# Shaping a nanobody against a thioredoxin-like protein

Our target is a thioredoxin-like fold domain-containing protein from Gammaproteobacteria. The site we are looking at spans parts of its helices and the neighbouring loops, offering both hydrophobic side chains and exposed backbone.

Here is the target: MKKITVYGSGCAACHKLKKLVENLIKENNVTAEVQYSDNFAEMAKLGILSVPAIAIDGQVKSSGSIPKRDEILKWLI

And here is the starting nanobody: QVQLAETGGGLVQPGGARTLSCAASESIFRFMPTGWYRQAPGKPRELVAEINSGGGTKYGDSLKGRFTISRDNAANTVNLQMNNLAPEDTALYYCNAWARRDDFYYAYWGQGTQVTVSS

Structure prediction before any mutation:
Amino acid sequence: MKKITVYGSGCAACHKLKKLVENLIKENNVTAEVQYSDNFAEMAKLGILSVPAIAIDGQVKSSGSIPKRDEILKWLI
Amino acid sequence: QVQLAETGGGLVQPGGARTLSCAASESIFRFMPTGWYRQAPGKPRELVAEINSGGGTKYGDSLKGRFTISRDNAANTVNLQMNNLAPEDTALYYCNAWARRDDFYYAYWGQGTQVTVSS
Repeated sequence: MKKITVYGSGCAACHKLKKLVENLIKENNVTAEVQYSDNFAEMAKLGILSVPAIAIDGQVKSSGSIPKRDEILKWLI
Repeated sequence: QVQLAETGGGLVQPGGARTLSCAASESIFRFMPTGWYRQAPGKPRELVAEINSGGGTKYGDSLKGRFTISRDNAANTVNLQMNNLAPEDTALYYCNAWARRDDFYYAYWGQGTQVTVSS
């Protein structure tokens, strides 16, 4: 089971990414746990320089953008 | 481009005090969490203090009571008062701030200011 963390500040783009990830998981029957974090100290520790960002199993995959659906799916499958 | 500049570092004796100051090239500190972090050689970067837009503060677990963060919106600075310093506080201290660009938020970091507490 993959653990997905969407990092954000509560901004509209941040919630858009979270919803996009949740929809992709549901649509593709992916077994994953999704959480949303606004822990800026954790972001600093991980080297995240922009939000929204997404990490999968503790590895940051993207920051400062909303990745295309195909990119996100590649990380999940 | 936001630029952050830390000042106030240097050599201090144990039990001493120091005030660090972070100045920003733009008026950004009142909108997003802003904070001080530190990193000693061979250790991960850790939170020292954070102040949010509403003035709420958060401190690293072992630092509460000795360190105080404050914001001066008129001067566009965020300051860290450090008291009763010990050799374990020796580290490079970084200012961090966030700012909005378009639909996204970006972190900015200063170059850091070294605080060295003599043993």

Nothing here is measured: the structures are computed, and every verdict on binding comes from a prediction about the interface. Numbering runs sequentially along each chain, rather than by an antibody scheme.

At the outset, the binder's CDR3 pairs with the target's backbone, Tyr105 with target Val51 and Ala107 with target Leu49. Binder residues Trp98 and Phe104 cover patches around target Phe40 and Pro52, respectively, while the framework rests against target Ala41 and Ala44. We compare each variant with the best so far, which we call the working design, and a change stays only if it brings a predicted gain.

## 1. M32L

We begin in CDR1 with M32L, which is predicted to be harmful. The methionine only grazes target Ser9, yet with leucine the complex cannot be modelled reliably. So faint a contact does not explain the loss.

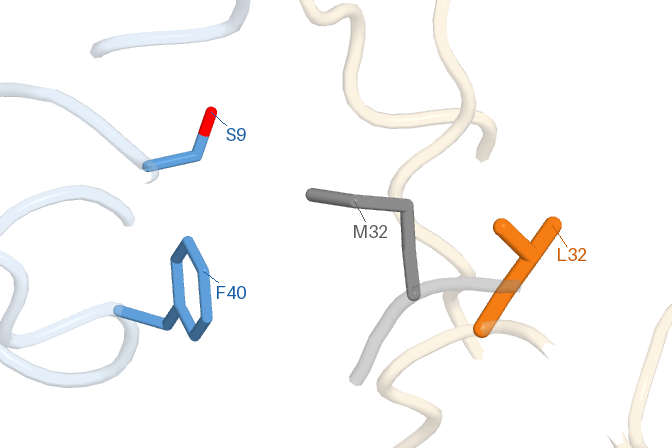
M32L near target Ser9 and Phe40, with the old side chain in gray, the new one in orange and target residues in blue. These views use one predicted model apiece and draw its polar contacts as dashes; the discussion ignores those that don't recur across predictions.

## 2. K58E

In CDR2, K58E scores below the working design. Lysine brushes target Asn39, while glutamate leaves the binder's placement uncertain. Reversing the charge may matter, but the contacts do not show how.

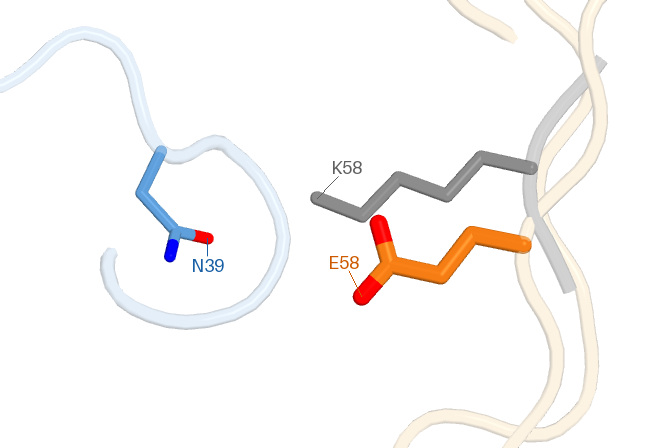
K58E beside target Asn39.

## 3. Y106V

Turning to CDR3, Y106V is a predicted gain, and we keep it. Tyrosine lies against target Ser50, whereas valine just skims Leu49 and Ser50. The new contacts appear next door: binder Phe104 reaches target Val51, and the backbone of binder Tyr105 hydrogen-bonds to target Ser50. Removing the large ring may let the loop settle closer.

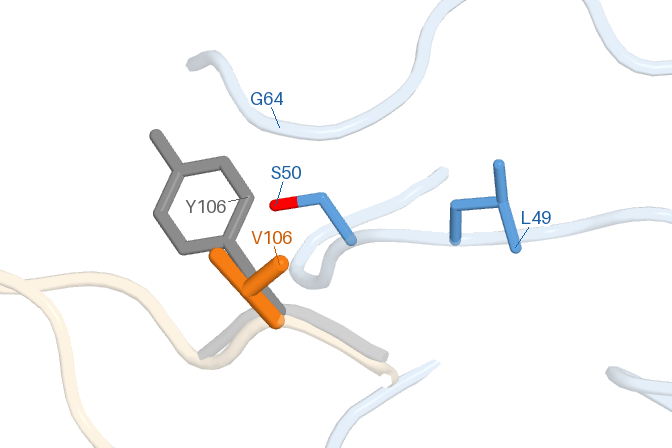
Y106V with target Leu49, Ser50 and Gly64.

## 4. E50R

Back in CDR2, E50R brings a large predicted loss. The binder's glutamate lightly touches target Phe40 and Ala41, and with arginine no dependable arrangement emerges. Perhaps the longer, oppositely charged side chain cannot be accommodated beside that helix.

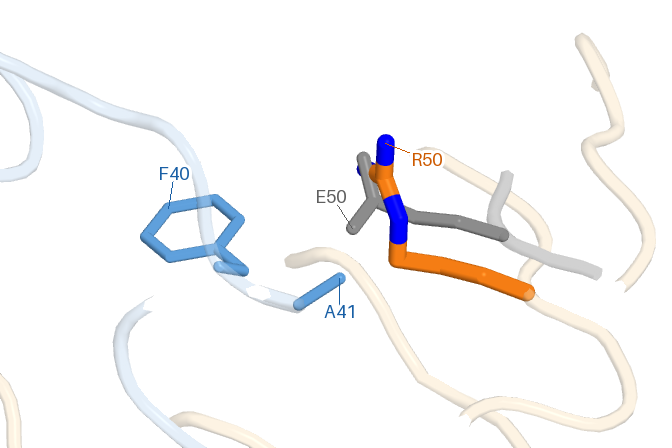
E50R facing target Phe40 and Ala41.

## 5. Y105L

The CDR3 change Y105L is predicted to be helpful and joins the working design. Tyrosine contacts target Ser9 and Cys11; leucine contacts Gly10, Cys11 and Val51, preserving the backbone's hydrogen bonds to Ser50 and Val51.

Around it, binder Arg100 now bonds to the backbone of target Gly10, and binder Asp103 gains packing and a backbone pairing with target Ala12. In exchange, binder Met32 loses target Phe40, and binder Phe104 loses target Val51. A smaller hydrophobic side chain plausibly makes room for CDR3 to form those bonds.

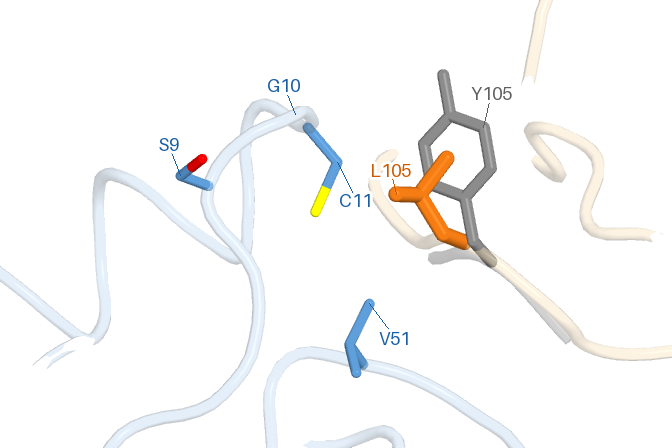
Y105L among target Ser9, Gly10, Cys11 and Val51.

## 6. P33F

With P33F in CDR1, the variant scores below the working design. Both proline and phenylalanine sit against target Phe40, so the aromatic ring finds no additional partner. Its rigid bulk may fit awkwardly here.

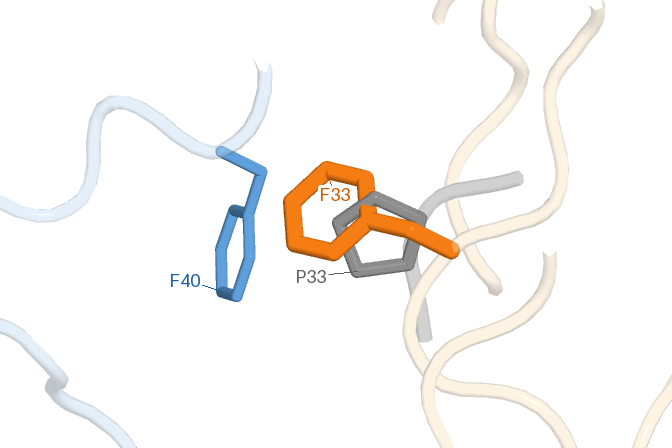
P33F next to target Phe40.

## 7. F104Y

In CDR3, F104Y is predicted to be harmless but no improvement, so phenylalanine stays. Either ring covers target Ala13, Pro52, Gly64 and Ser65, and the added hydroxyl makes no hydrogen bond to the target.

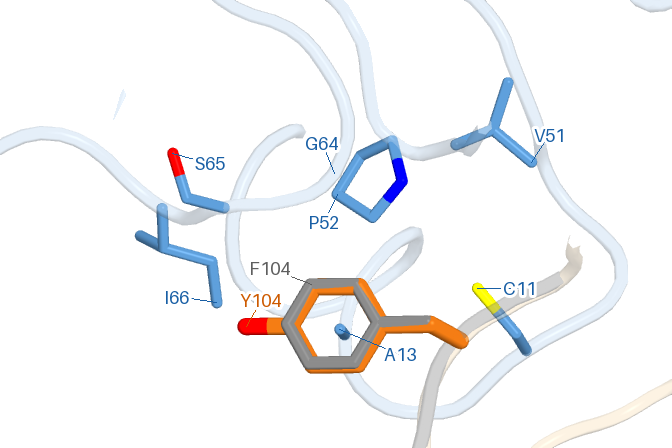
F104Y with target residues including Ala13, Pro52, Gly64 and Ser65.

## 8. W98L

Now take W98L, also in CDR3, which scores far below the working design. Tryptophan spans target Phe40, Met43, Leu49, Ser50 and Val51, bridging a helix and a loop. With leucine, the binder has no convincing placement, probably because the smaller side chain cannot fill this broad, mostly hydrophobic surface.

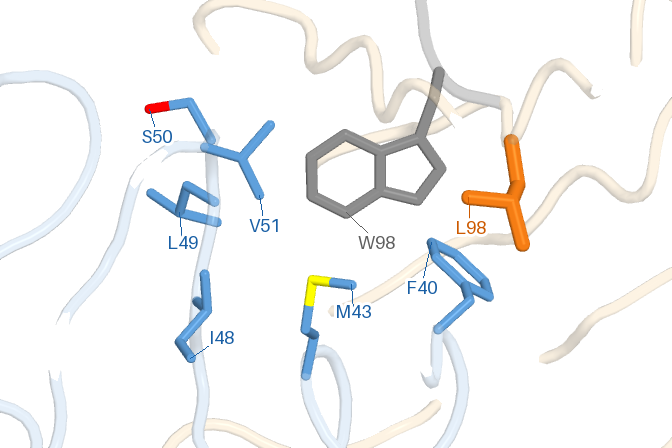
W98L amid target Phe40, Met43 and Ile48 through Val51.

## 9. L105W

Further along CDR3, L105W is predicted to be very harmful. Leucine fits against target Gly10, Cys11 and Val51, but tryptophan yields no trustworthy complex. Taken with the earlier tyrosine, this suggests that large rings crowd a spot where the two backbones come close.

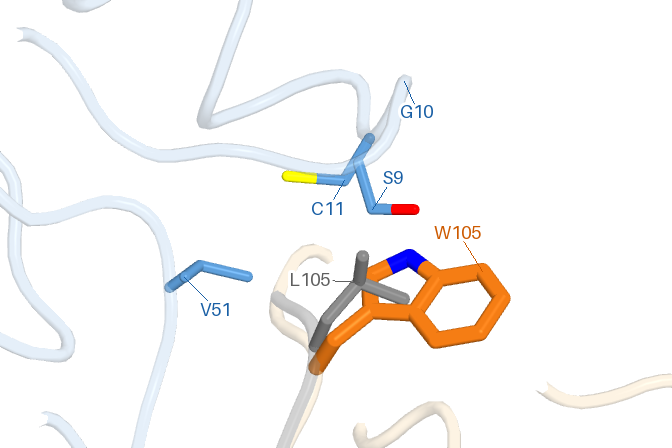
L105W near target Ser9, Gly10, Cys11 and Val51.

## 10. L105I

At the same position, L105I scores about level, and leucine remains. Isoleucine keeps the same packing partners and backbone bonds, as its similar size and chemistry would suggest. Elsewhere, binder Met32 regains target Phe40, binder Trp98 loses target Ser50 and Val51, and binder Asp103 loses its backbone bond with target Ala12.

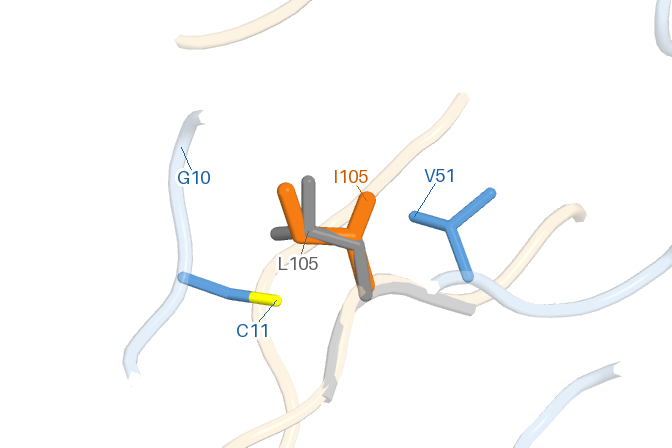
L105I alongside target Gly10, Cys11 and Val51.

## 11. V106T

One residue along, V106T makes little predicted difference and is not kept. Threonine, like valine, only skims target Leu49 and Ser50. This side chain seems peripheral enough to tolerate a hydroxyl in place of a methyl.

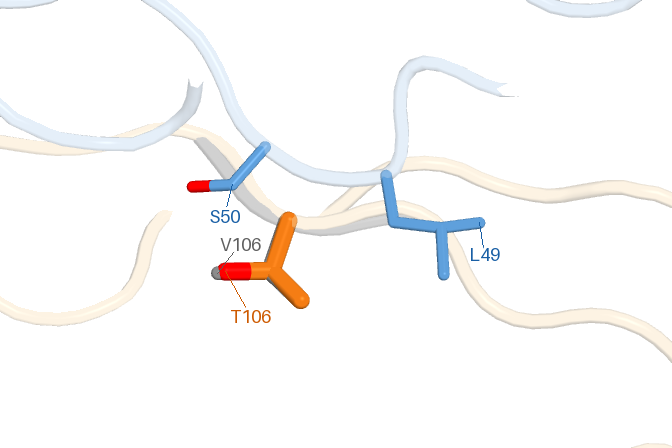
V106T beside target Leu49 and Ser50.

## 12. P33R

Returning to CDR1, P33R is predicted to be neutral, so the working design stands. Arginine leans on target Phe40 as proline does, perhaps using its flexible hydrocarbon stem. Binder Tyr37 adds a hydrogen bond to that residue's backbone, and binder Trp98 reaches target Ile48, without a net predicted benefit.

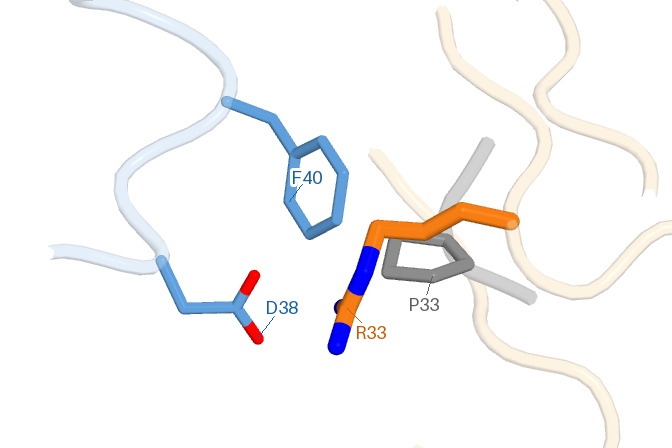
P33R with target Asp38 and Phe40.

## 13. P33V

At that same spot, P33V scores above the working design and is carried forward. Valine retains proline's contact with target Phe40. Binder Met32 picks up target Gly10 and binder Trp98 picks up target Ile48, while binder Leu105 releases target Cys11.

Remember that arginine also brings the Ile48 contact, so that alone is an unlikely explanation. A compact, branched hydrophobic group may simply suit the target's ring better.

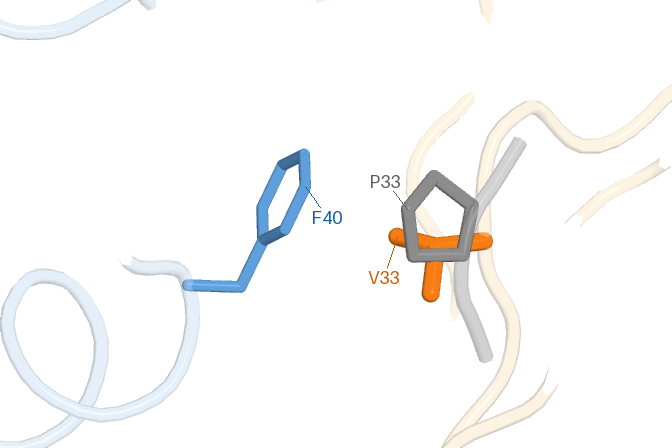
P33V against target Phe40.

## 14. L105N

In CDR3, L105N gives a predicted loss. Asparagine keeps leucine's backbone bonds and its contact with target Val51, and even adds a hydrogen bond to target Ser9. However, binder Met32 shifts from target Gly10 to Ser9, and binder Arg100 loses its bond to Gly10. The new bond may not repay that loss and the cost of burying a polar amide.

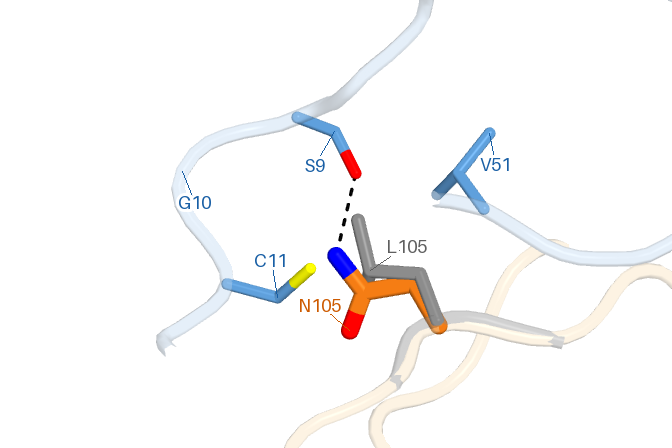
L105N among target Ser9, Gly10, Cys11 and Val51.

## 15. V106H

Next door, V106H scores roughly even with the working design, which keeps its valine. Histidine replaces glancing contacts with target Leu49 and Ser50 by a hydrogen bond to Ser50. At the edge of an interface, such a bond may merely substitute for one to water.

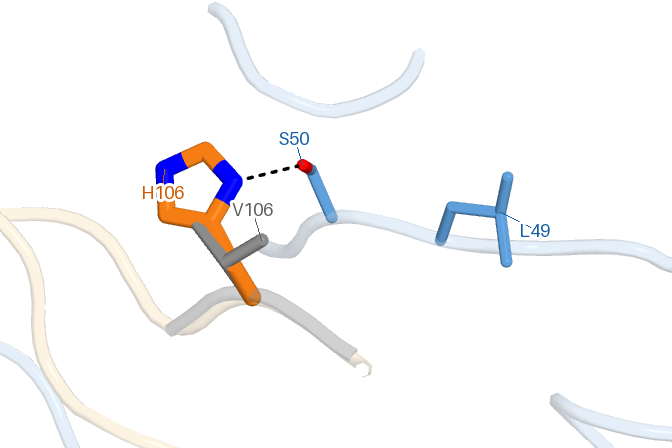
V106H near target Leu49 and Ser50.

## 16. L105I

We meet L105I again, now with Val33 in the binder, and it is predicted to be neutral, so leucine stays. Isoleucine preserves the backbone bonds and the packing against target Val51, and adds target Cys11. Meanwhile, binder Met32 loses target Gly10, binder Trp98 loses target Ser50, and binder Tyr37 loses its bond to the backbone of target Ala41.

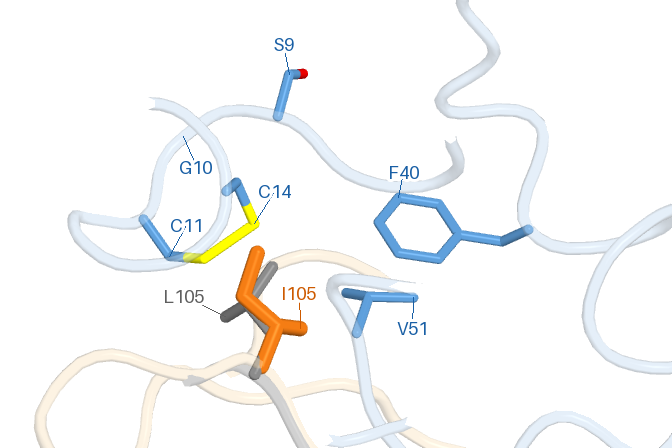
L105I with target residues including Gly10, Cys11 and Val51.

## 17. F104W

The CDR3 change F104W is predicted to be harmful. Tryptophan keeps phenylalanine's contacts with target Ala13, Pro52, Gly64 and Ser65, and extends to Val51 and Ile66. The wider coverage does not explain the loss, though the larger ring may strain the fit.

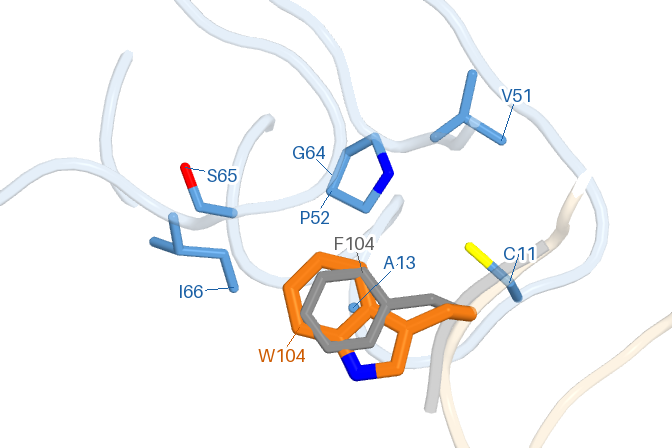
F104W with target residues including Ala13, Val51, Pro52 and Ile66.

## What this target wants

The best design overall carries Y106V, Y105L and P33V, and its predicted interface is confident and scores far above the start.

Here is its sequence: QVQLAETGGGLVQPGGARTLSCAASESIFRFMVTGWYRQAPGKPRELVAEINSGGGTKYGDSLKGRFTISRDNAANTVNLQMNNLAPEDTALYYCNAWARRDDFLVAYWGQGTQVTVSS

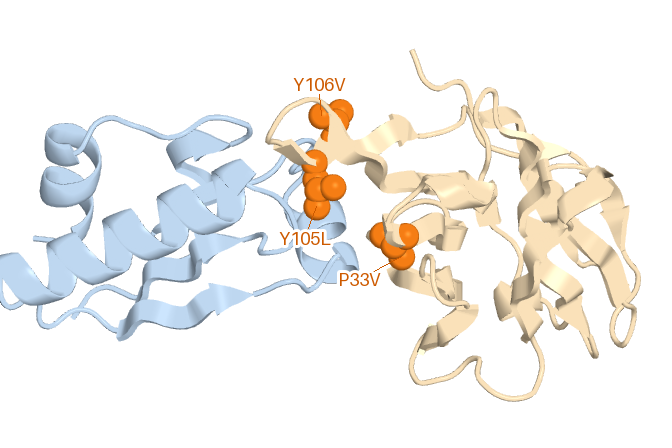
The whole final complex, with the target in pale blue, the binder in pale orange and side chains that differ from the start as orange spheres.

The predictions favor a CDR3 that lies along the target's backbone. Binder residues Asp103, Leu105 and Ala107 pair with target Ala12–Ala13, Val51 and Leu49, respectively, while binder Arg100 bonds to target Gly10. The framework's Tyr37, Leu47 and Trp109 support this from the target helix bearing Ala41 and Ala44.

For the binder's side chains, they favor a broad tryptophan at 98, a single aromatic ring at 104, leucine or isoleucine at 105, and a compact valine at 33. Position 106 accepts valine, threonine or histidine.

They argue against shrinking 98 to leucine, placing large rings at 33, 105 or 106, enlarging 104 to tryptophan, or putting asparagine at 105. They also favor leaving the binder's Met32, Glu50 and Lys58 alone, however light their starting contacts look. In these predictions, an extra contact or hydrogen bond is no guarantee of a gain, and the fit of each side chain appears to matter more.